Editing a nanobody against a MarR family regulator

The target is a MarR family transcriptional regulator from Amycolatopsis.

Target sequence: MSSERAELVERILGGSRALSTETVMFHTAIAEQGGLSVVESKVADYLARFGPQTPKALSQLSGLAPASITALIDRLVGKGVVARKPHPEDRRKVLIEIDAGMMAAAAPMWDHLVKSVREACERYTEGELETVLRFLADVTAITHESTEMITHGNR

Starting nanobody, numbered sequentially along the chain: QVQLVESGGGLVQPGGSLRLSCVDSRSSGYVLQWNWYRQAPGKERELVAALDIVGNIVYADSVKGRFTISRDNAKNTVYLQMRDLKPEDTAVYYCNLGPGFPFSSGPWGQGTQVTVSS

Backbone model:
Amino acid sequence: MSSERAELVERILGGSRALSTETVMFHTAIAEQGGLSVVESKVADYLARFGPQTPKALSQLSGLAPASITALIDRLVGKGVVARKPHPEDRRKVLIEIDAGMMAAAAPMWDHLVKSVREACERYTEGELETVLRFLADVTAITHESTEMITHGNR
Amino acid sequence: QVQLVESGGGLVQPGGSLRLSCVDSRSSGYVLQWNWYRQAPGKERELVAALDIVGNIVYADSVKGRFTISRDNAKNTVYLQMRDLKPEDTAVYYCNLGPGFPFSSGPWGQGTQVTVSS
Repeated sequence: MSSERAELVERILGGSRALSTETVMFHTAIAEQGGLSVVESKVADYLARFGPQTPKALSQLSGLAPASITALIDRLVGKGVVARKPHPEDRRKVLIEIDAGMMAAAAPMWDHLVKSVREACERYTEGELETVLRFLADVTAITHESTEMITHGNR
Repeated sequence: QVQLVESGGGLVQPGGSLRLSCVDSRSSGYVLQWNWYRQAPGKERELVAALDIVGNIVYADSVKGRFTISRDNAKNTVYLQMRDLKPEDTAVYYCNLGPGFPFSSGPWGQGTQVTVSS
């Protein structure tokens, strides 16, 4: 590995750390506007990404015990972040869904970030954007695996 | 410019099997989340299965145990292996890239028809 390549990799690692800090700060600011805890924000993120889910599915995705996920869902309902809907196939089950009105009200907080990132992307070629996508996918997977090693390696 | 192409649909008897494929025709090779949706006549589009880059998988209750989502990153392709098909599974199946930002879905494919007839 050349000295030039090693230096570039080190700068990429430093850049990744700096981005992570700003991402946490941004999500914390969003959560504070909604009065959400970290765990509540994580569950809301699962619902935004995967759509409506049963409490059982949320328990599995989050790793929270069933009683804990039920209490968390009750708090999110009380905060107007989610709603319970009848399950279309089993009336004894419910689906938890992000509240459409809450999402519409929250969306403007993302406007500057989304617009600015789209503008920044205009300065890159298509090939460069594809490289960025590959890097983001790699780092997402590496970070997840590293987190699992810490969490499960200490049990 | 992402272009998603679904394939593998067709006519099948109850109890039969099909494997759906969806390819992102761009040569990126990196998809953060794949979704399969379906829409039957007169019904709303529903999520069938999702698979993200870190291995989280969700299934609709109606297909759990019968359908399996998987991917081949080298081919930039997601699959939906459908077993023990029922007439209720008759629908147009769509793949979709997600999650959209901040709370919306990503791009959609054109869809592939699955018909289960007895």

Every structure and binding outcome here is a computed prediction, not a measurement.

Step 1. Set against the starting design, our first template, the variant with V to I at position 54 is indistinguishable in predicted binding. This CDR2 residue rests on the target's T140 and H144 either way, so the extra carbon seems to add little.

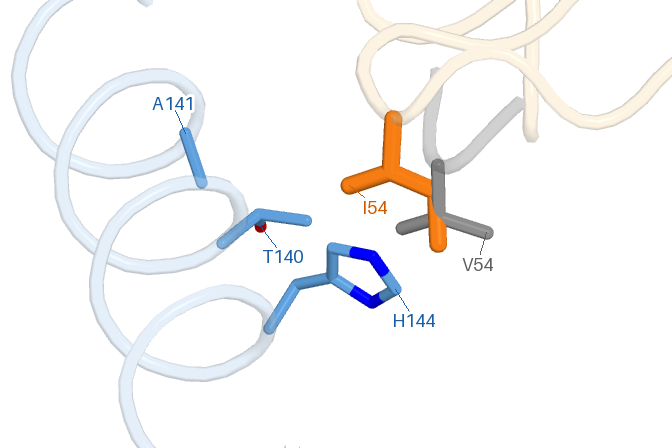
V to I at position 54 beside target T140, A141 and H144, with the old side chain gray, the new one orange and target residues blue. These views use one predicted model apiece and draw its polar contacts as dashes; the text follows the consensus of the predictions, so the two can differ.

Step 2. Let's talk about F to G at position 101. It doesn't change predicted binding. In CDR3, the phenyl ring lies against the target's W110, L113 and V114, while glycine keeps no stable contact. Losing so much hydrophobic contact would normally cost something, and the contacts don't explain why it doesn't here.

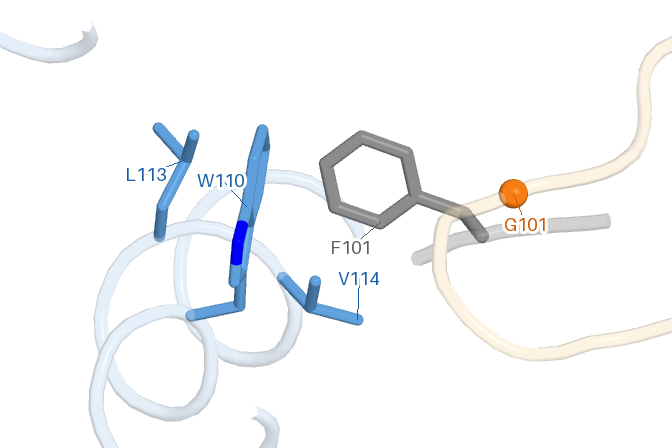
F to G at position 101, with target W110, L113 and V114.

Step 3. Together, Q to W at position 33 and F to M at position 101 are expected to leave binding as is. The binder's Q33, in CDR1, gives up a hydrogen bond to the backbone of target R49 and contact with target F50. Both new side chains only graze R49. The binder shifts and finds other contacts, including target Q53 and L136, which may compensate.

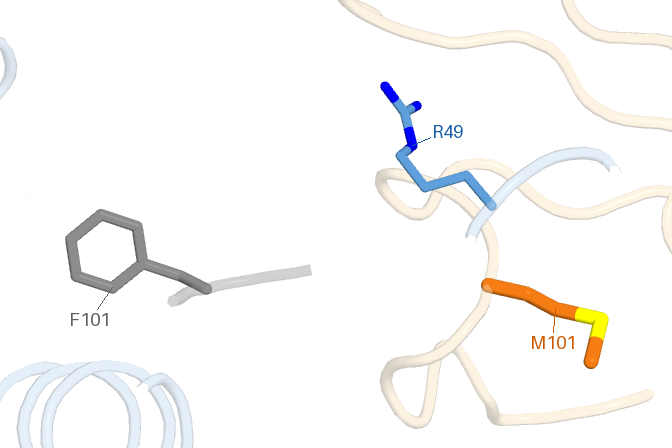
F to M at position 101 near target R49, with the old binder laid onto the new pose.

Step 4. L to P at position 32 leaves predicted binding unchanged. The CDR1 leucine touches target A137, whereas proline makes no lasting contact. That leucine apparently contributes little, and the starting design remains the template.

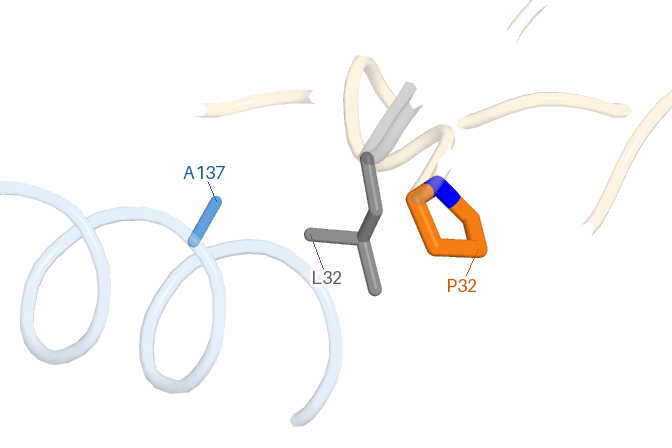
L to P at position 32, with target A137.

Step 5. With Y to V at position 30 and L to M at position 32, the complex is predicted to form more readily. In CDR1, valine keeps tyrosine's contacts with target L133 and R134 but lets go of A137. Methionine keeps leucine's contact with A137 and also reaches L133 and T140. A smaller residue beside a longer, flexible one may fit this helix better, though neither edit is tested alone. Both go into the template.

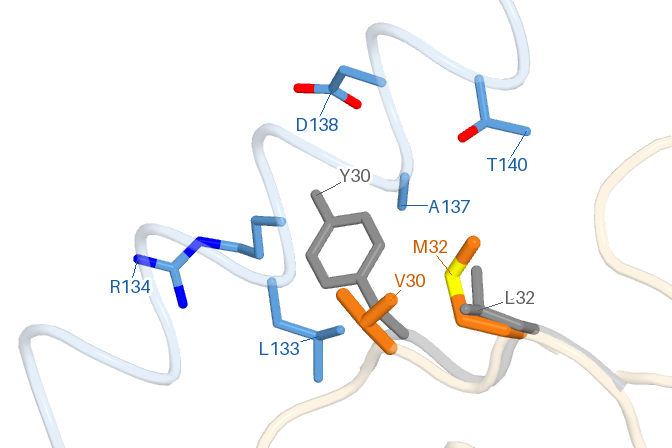
Y to V at position 30 and L to M at position 32, with target L133, R134, A137, D138 and T140.

Step 6. The binder bearing F to Q at position 103 performs like the template in the predictions. The CDR3 ring now sits on target M103 and A106, while the polar glutamine only brushes A48. That ring contact looks dispensable.

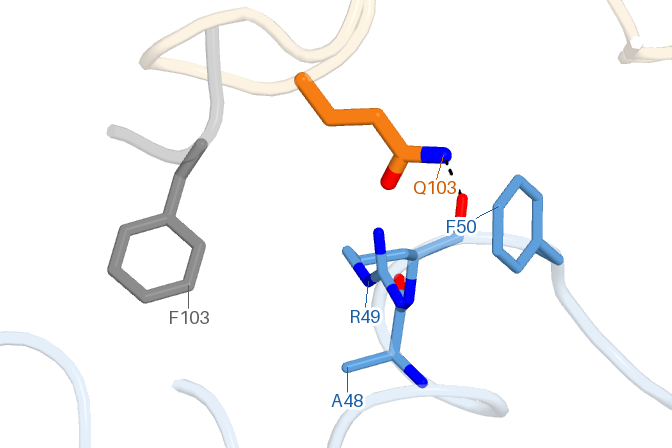
F to Q at position 103 near target A48, R49 and F50, with the old binder laid onto the new pose.

Step 7. Against the template, the variant with I to V at position 53 and P to L at position 102 has inferior predicted binding. In CDR2, valine keeps target A137 and adds T140. In CDR3, leucine keeps target W110 and adds V114. These gains don't explain the loss. Proline's rigidity may help shape the loop, but either edit could be responsible.

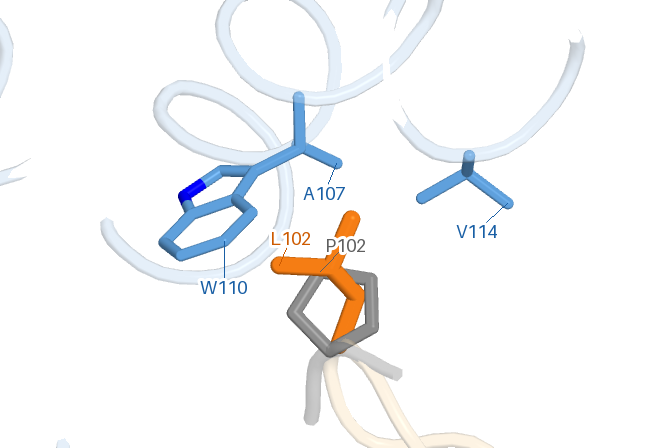
P to L at position 102, with target A107, W110 and V114.

Step 8. Now take V to I at position 58. It makes no difference to modelled binding. This CDR2 valine touches target F50 and L61, and isoleucine keeps only F50. Either branched hydrophobic side chain seems adequate beside that ring.

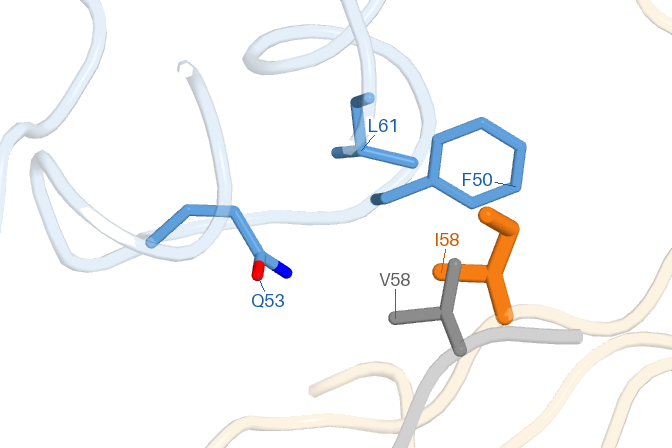
V to I at position 58, with target F50, Q53 and L61.

Step 9. S to E at position 28 is expected to leave binding where it is. The CDR1 serine hydrogen-bonds to target E130, while glutamate makes only glancing contact with E130 and R134. With both a like and an opposite charge nearby, repulsion and attraction may roughly cancel.

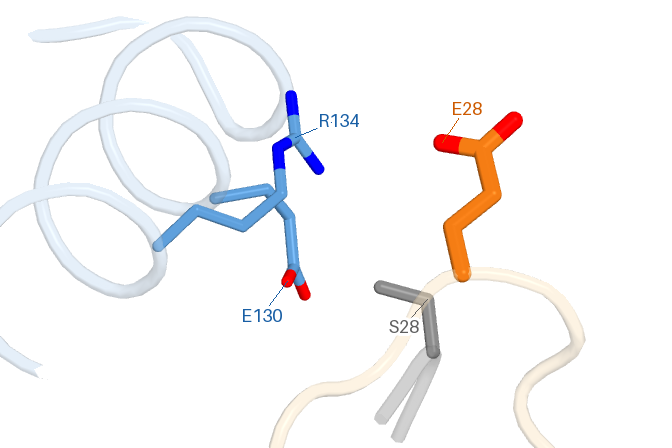
S to E at position 28, with target E130 and R134.

Step 10. S to G at position 104 strengthens predicted binding. Neither residue holds a contact with the target, so the effect is probably indirect: glycine allows backbone angles that may help CDR3 settle. Elsewhere, the binder's Y59 backbone and K64 gain hydrogen bonds to target Q53, and its D61 meets target L95 while losing a salt bridge to K93. G104 joins the template.

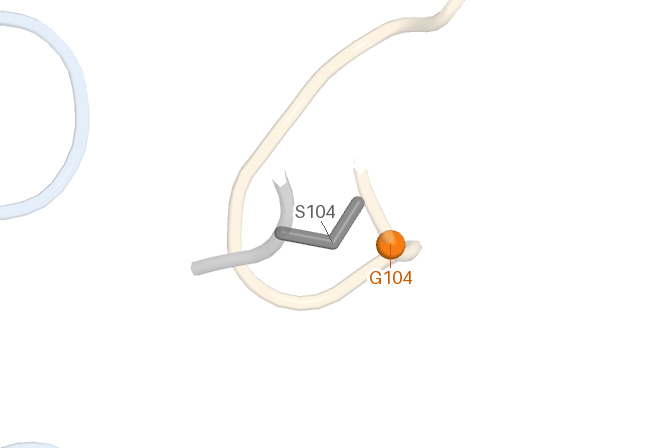
S to G at position 104, with no target residue close enough to be drawn.

Step 11. With V to L at position 54 and F to G at position 103, the modelled complex forms less readily. Leucine adds target A141 to the existing T140 and H144 contacts. In this template the binder's F103 lies on target W110 and V114, with its backbone hydrogen-bonded to R118, and glycine loses all of that. This is a plausible cause, but the leucine can't be ruled out.

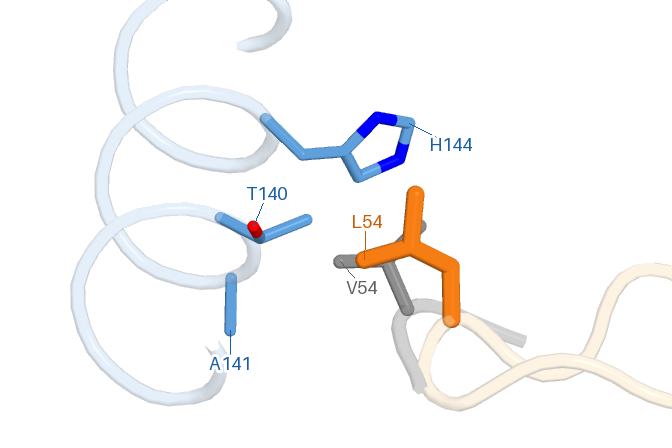
V to L at position 54, with target T140, A141 and H144.

Step 12. The binder bearing F to Q at position 103 and S to K at position 105 is predicted to underperform the template. Glutamine leaves target W110, V114 and R118 for R49. Lysine replaces a CDR3 serine that has no stable contact, and puts a positive charge near target R118. Repulsion may therefore add to the lost packing.

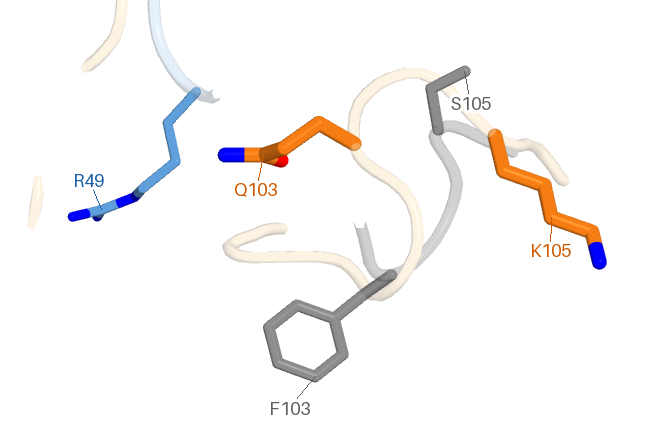
F to Q at position 103 and S to K at position 105 near target R49, with the old binder laid onto the new pose.

Step 13. Compared with the template, F to Q at position 103 alone gives indistinguishable predicted binding. Glutamine again moves to target R49, while the binder's F101 takes over W110 and V114, possibly covering for the missing ring. This edit alone doesn't account for the drop in step 12.

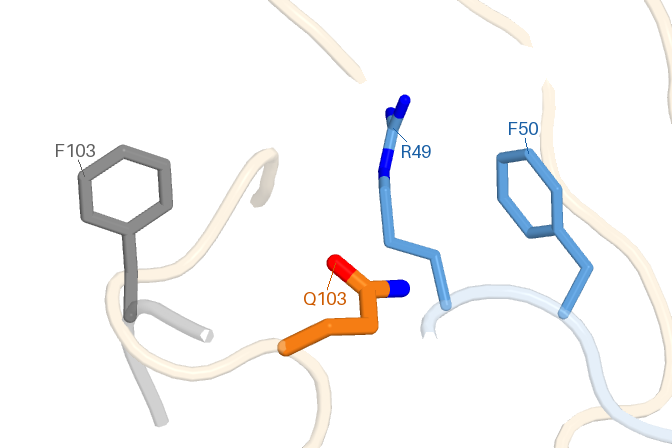
F to Q at position 103 near target R49 and F50, with the old binder laid onto the new pose.

Step 14. Let's talk about G to D at position 100. It hurts predicted binding. Neither residue has a steady hold on the target, but the CDR3 neighbours suffer: F101 loses target A107, and F103 loses target W110 and its backbone bond to R118. Aspartate probably disturbs a loop shape that glycine permits.

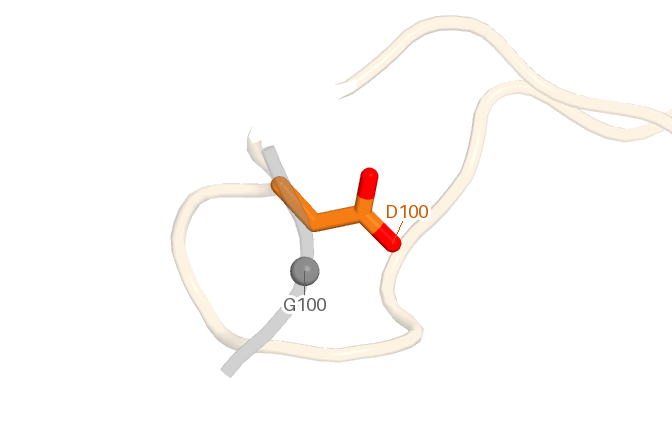
G to D at position 100, with no target residue close enough to be drawn.

Step 15. M to Y at position 32 with F to W at position 101 is expected to leave binding as is. Tyrosine hydrogen-bonds to the target backbone at L133 and A137 and touches L136, but gives up T140. Tryptophan adds target A106 to phenylalanine's current partners, A48, M103 and A107. The binder also loses its hydrogen bonds to target Q53, which may offset the gains.

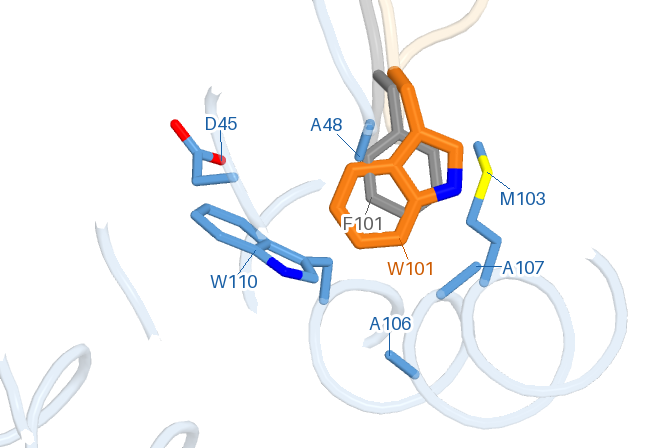
F to W at position 101, with target D45, A48, M103, A106, A107 and W110.

Step 16. S to K at position 105 alone leaves computed binding unchanged. Like serine, the lysine makes no stable contact, and this time it shows no close approach to target R118. The loss in step 12 thus seems to need both edits, perhaps because glutamine repositions the loop and brings the charges together.

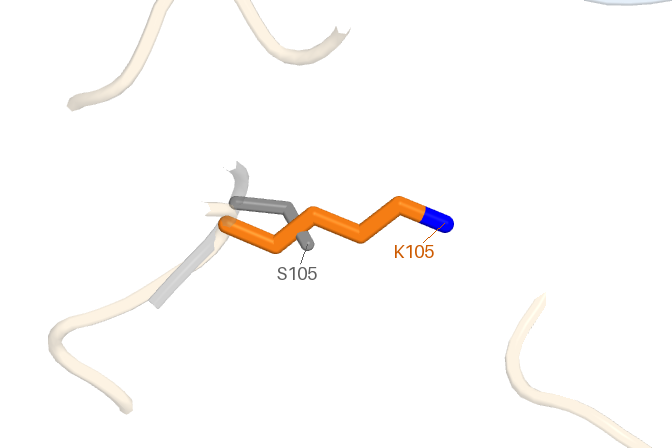
S to K at position 105, with no target residue close enough to be drawn.

Step 17. With A to F at position 50, the complex is predicted to form more readily. The CDR2 alanine scarcely reaches the target's own F50, whereas the new ring packs against it. Filling that gap with an aromatic partner likely buries more hydrophobic surface. The edit enters the template.

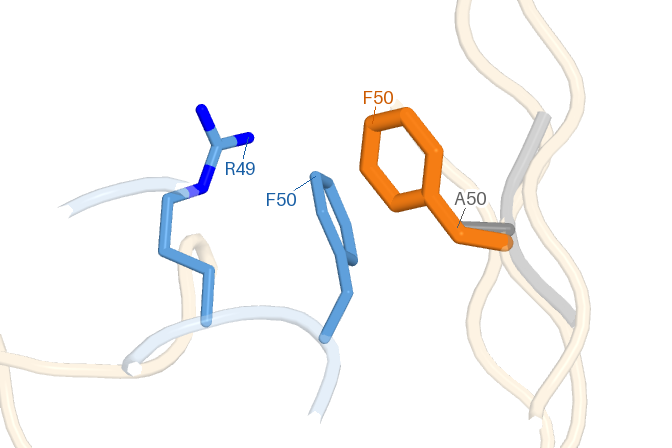
A to F at binder position 50, with target R49 and F50.

Step 18. The binder bearing V to T at position 30 and P to V at position 102 falls far below the template in predicted binding. The more polar threonine keeps valine's contacts with target L133 and R134, but position 102 loses target W110. The pose shifts, and the binder's V58, Y59 and D61 lose contacts with target F50, Q53 and L95, respectively. As in step 7, removing the proline is a suspect, though never isolated.

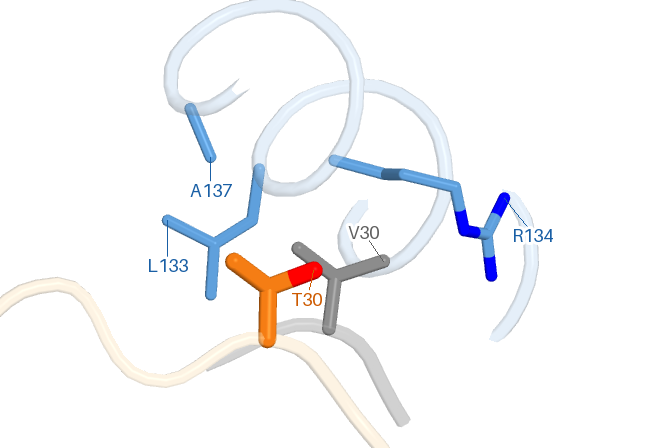
V to T at position 30, with target L133, R134 and A137.

The best design is the template from step 17, carrying V30, M32, F50 and G104. Its modelled interface is confident, and its predicted binding is far better than the starting design's.

Final sequence: QVQLVESGGGLVQPGGSLRLSCVDSRSSGVVMQWNWYRQAPGKERELVAFLDIVGNIVYADSVKGRFTISRDNAKNTVYLQMRDLKPEDTAVYYCNLGPGFPFGSGPWGQGTQVTVSS

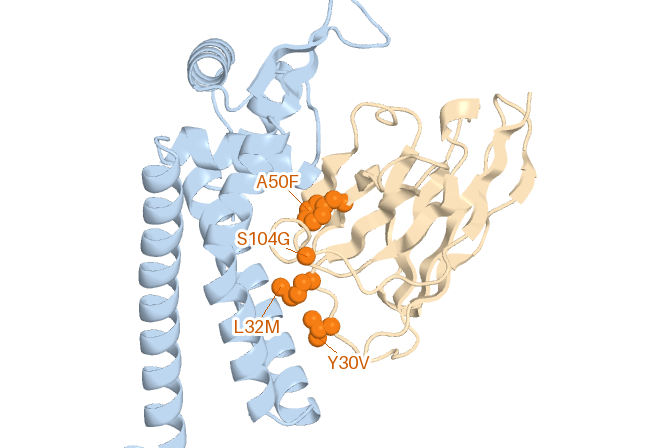
The whole final complex, with the target pale blue, the binder pale orange and side chains that differ from the start as orange spheres.

For this target, the predictions favor hydrophobic cover of three patches. Target F50 suits an aromatic ring at binder position 50, flanked by L47 and V58. The target helix from L133 to H144 suits the V30 and M32 pair, with branched aliphatic residues at binder positions 53 and 54. The surface around target M103, A107, W110 and V114 takes the binder's F101, P102 and F103, although each ring proves replaceable in the templates where it is edited alone. Around these patches, binder R26 and K86 form salt bridges with target E130 and E89, and binder Y59 and D61 hydrogen-bond to target Q53 and H87.

The predictions also favor preserving the shape of CDR3, with glycine at positions 100 and 104 and, less certainly, proline at 102. They argue against aspartate at 100 and against pairing Q103 with K105, which brings a positive charge near target R118. Extra contacts alone are no guarantee of better predicted binding.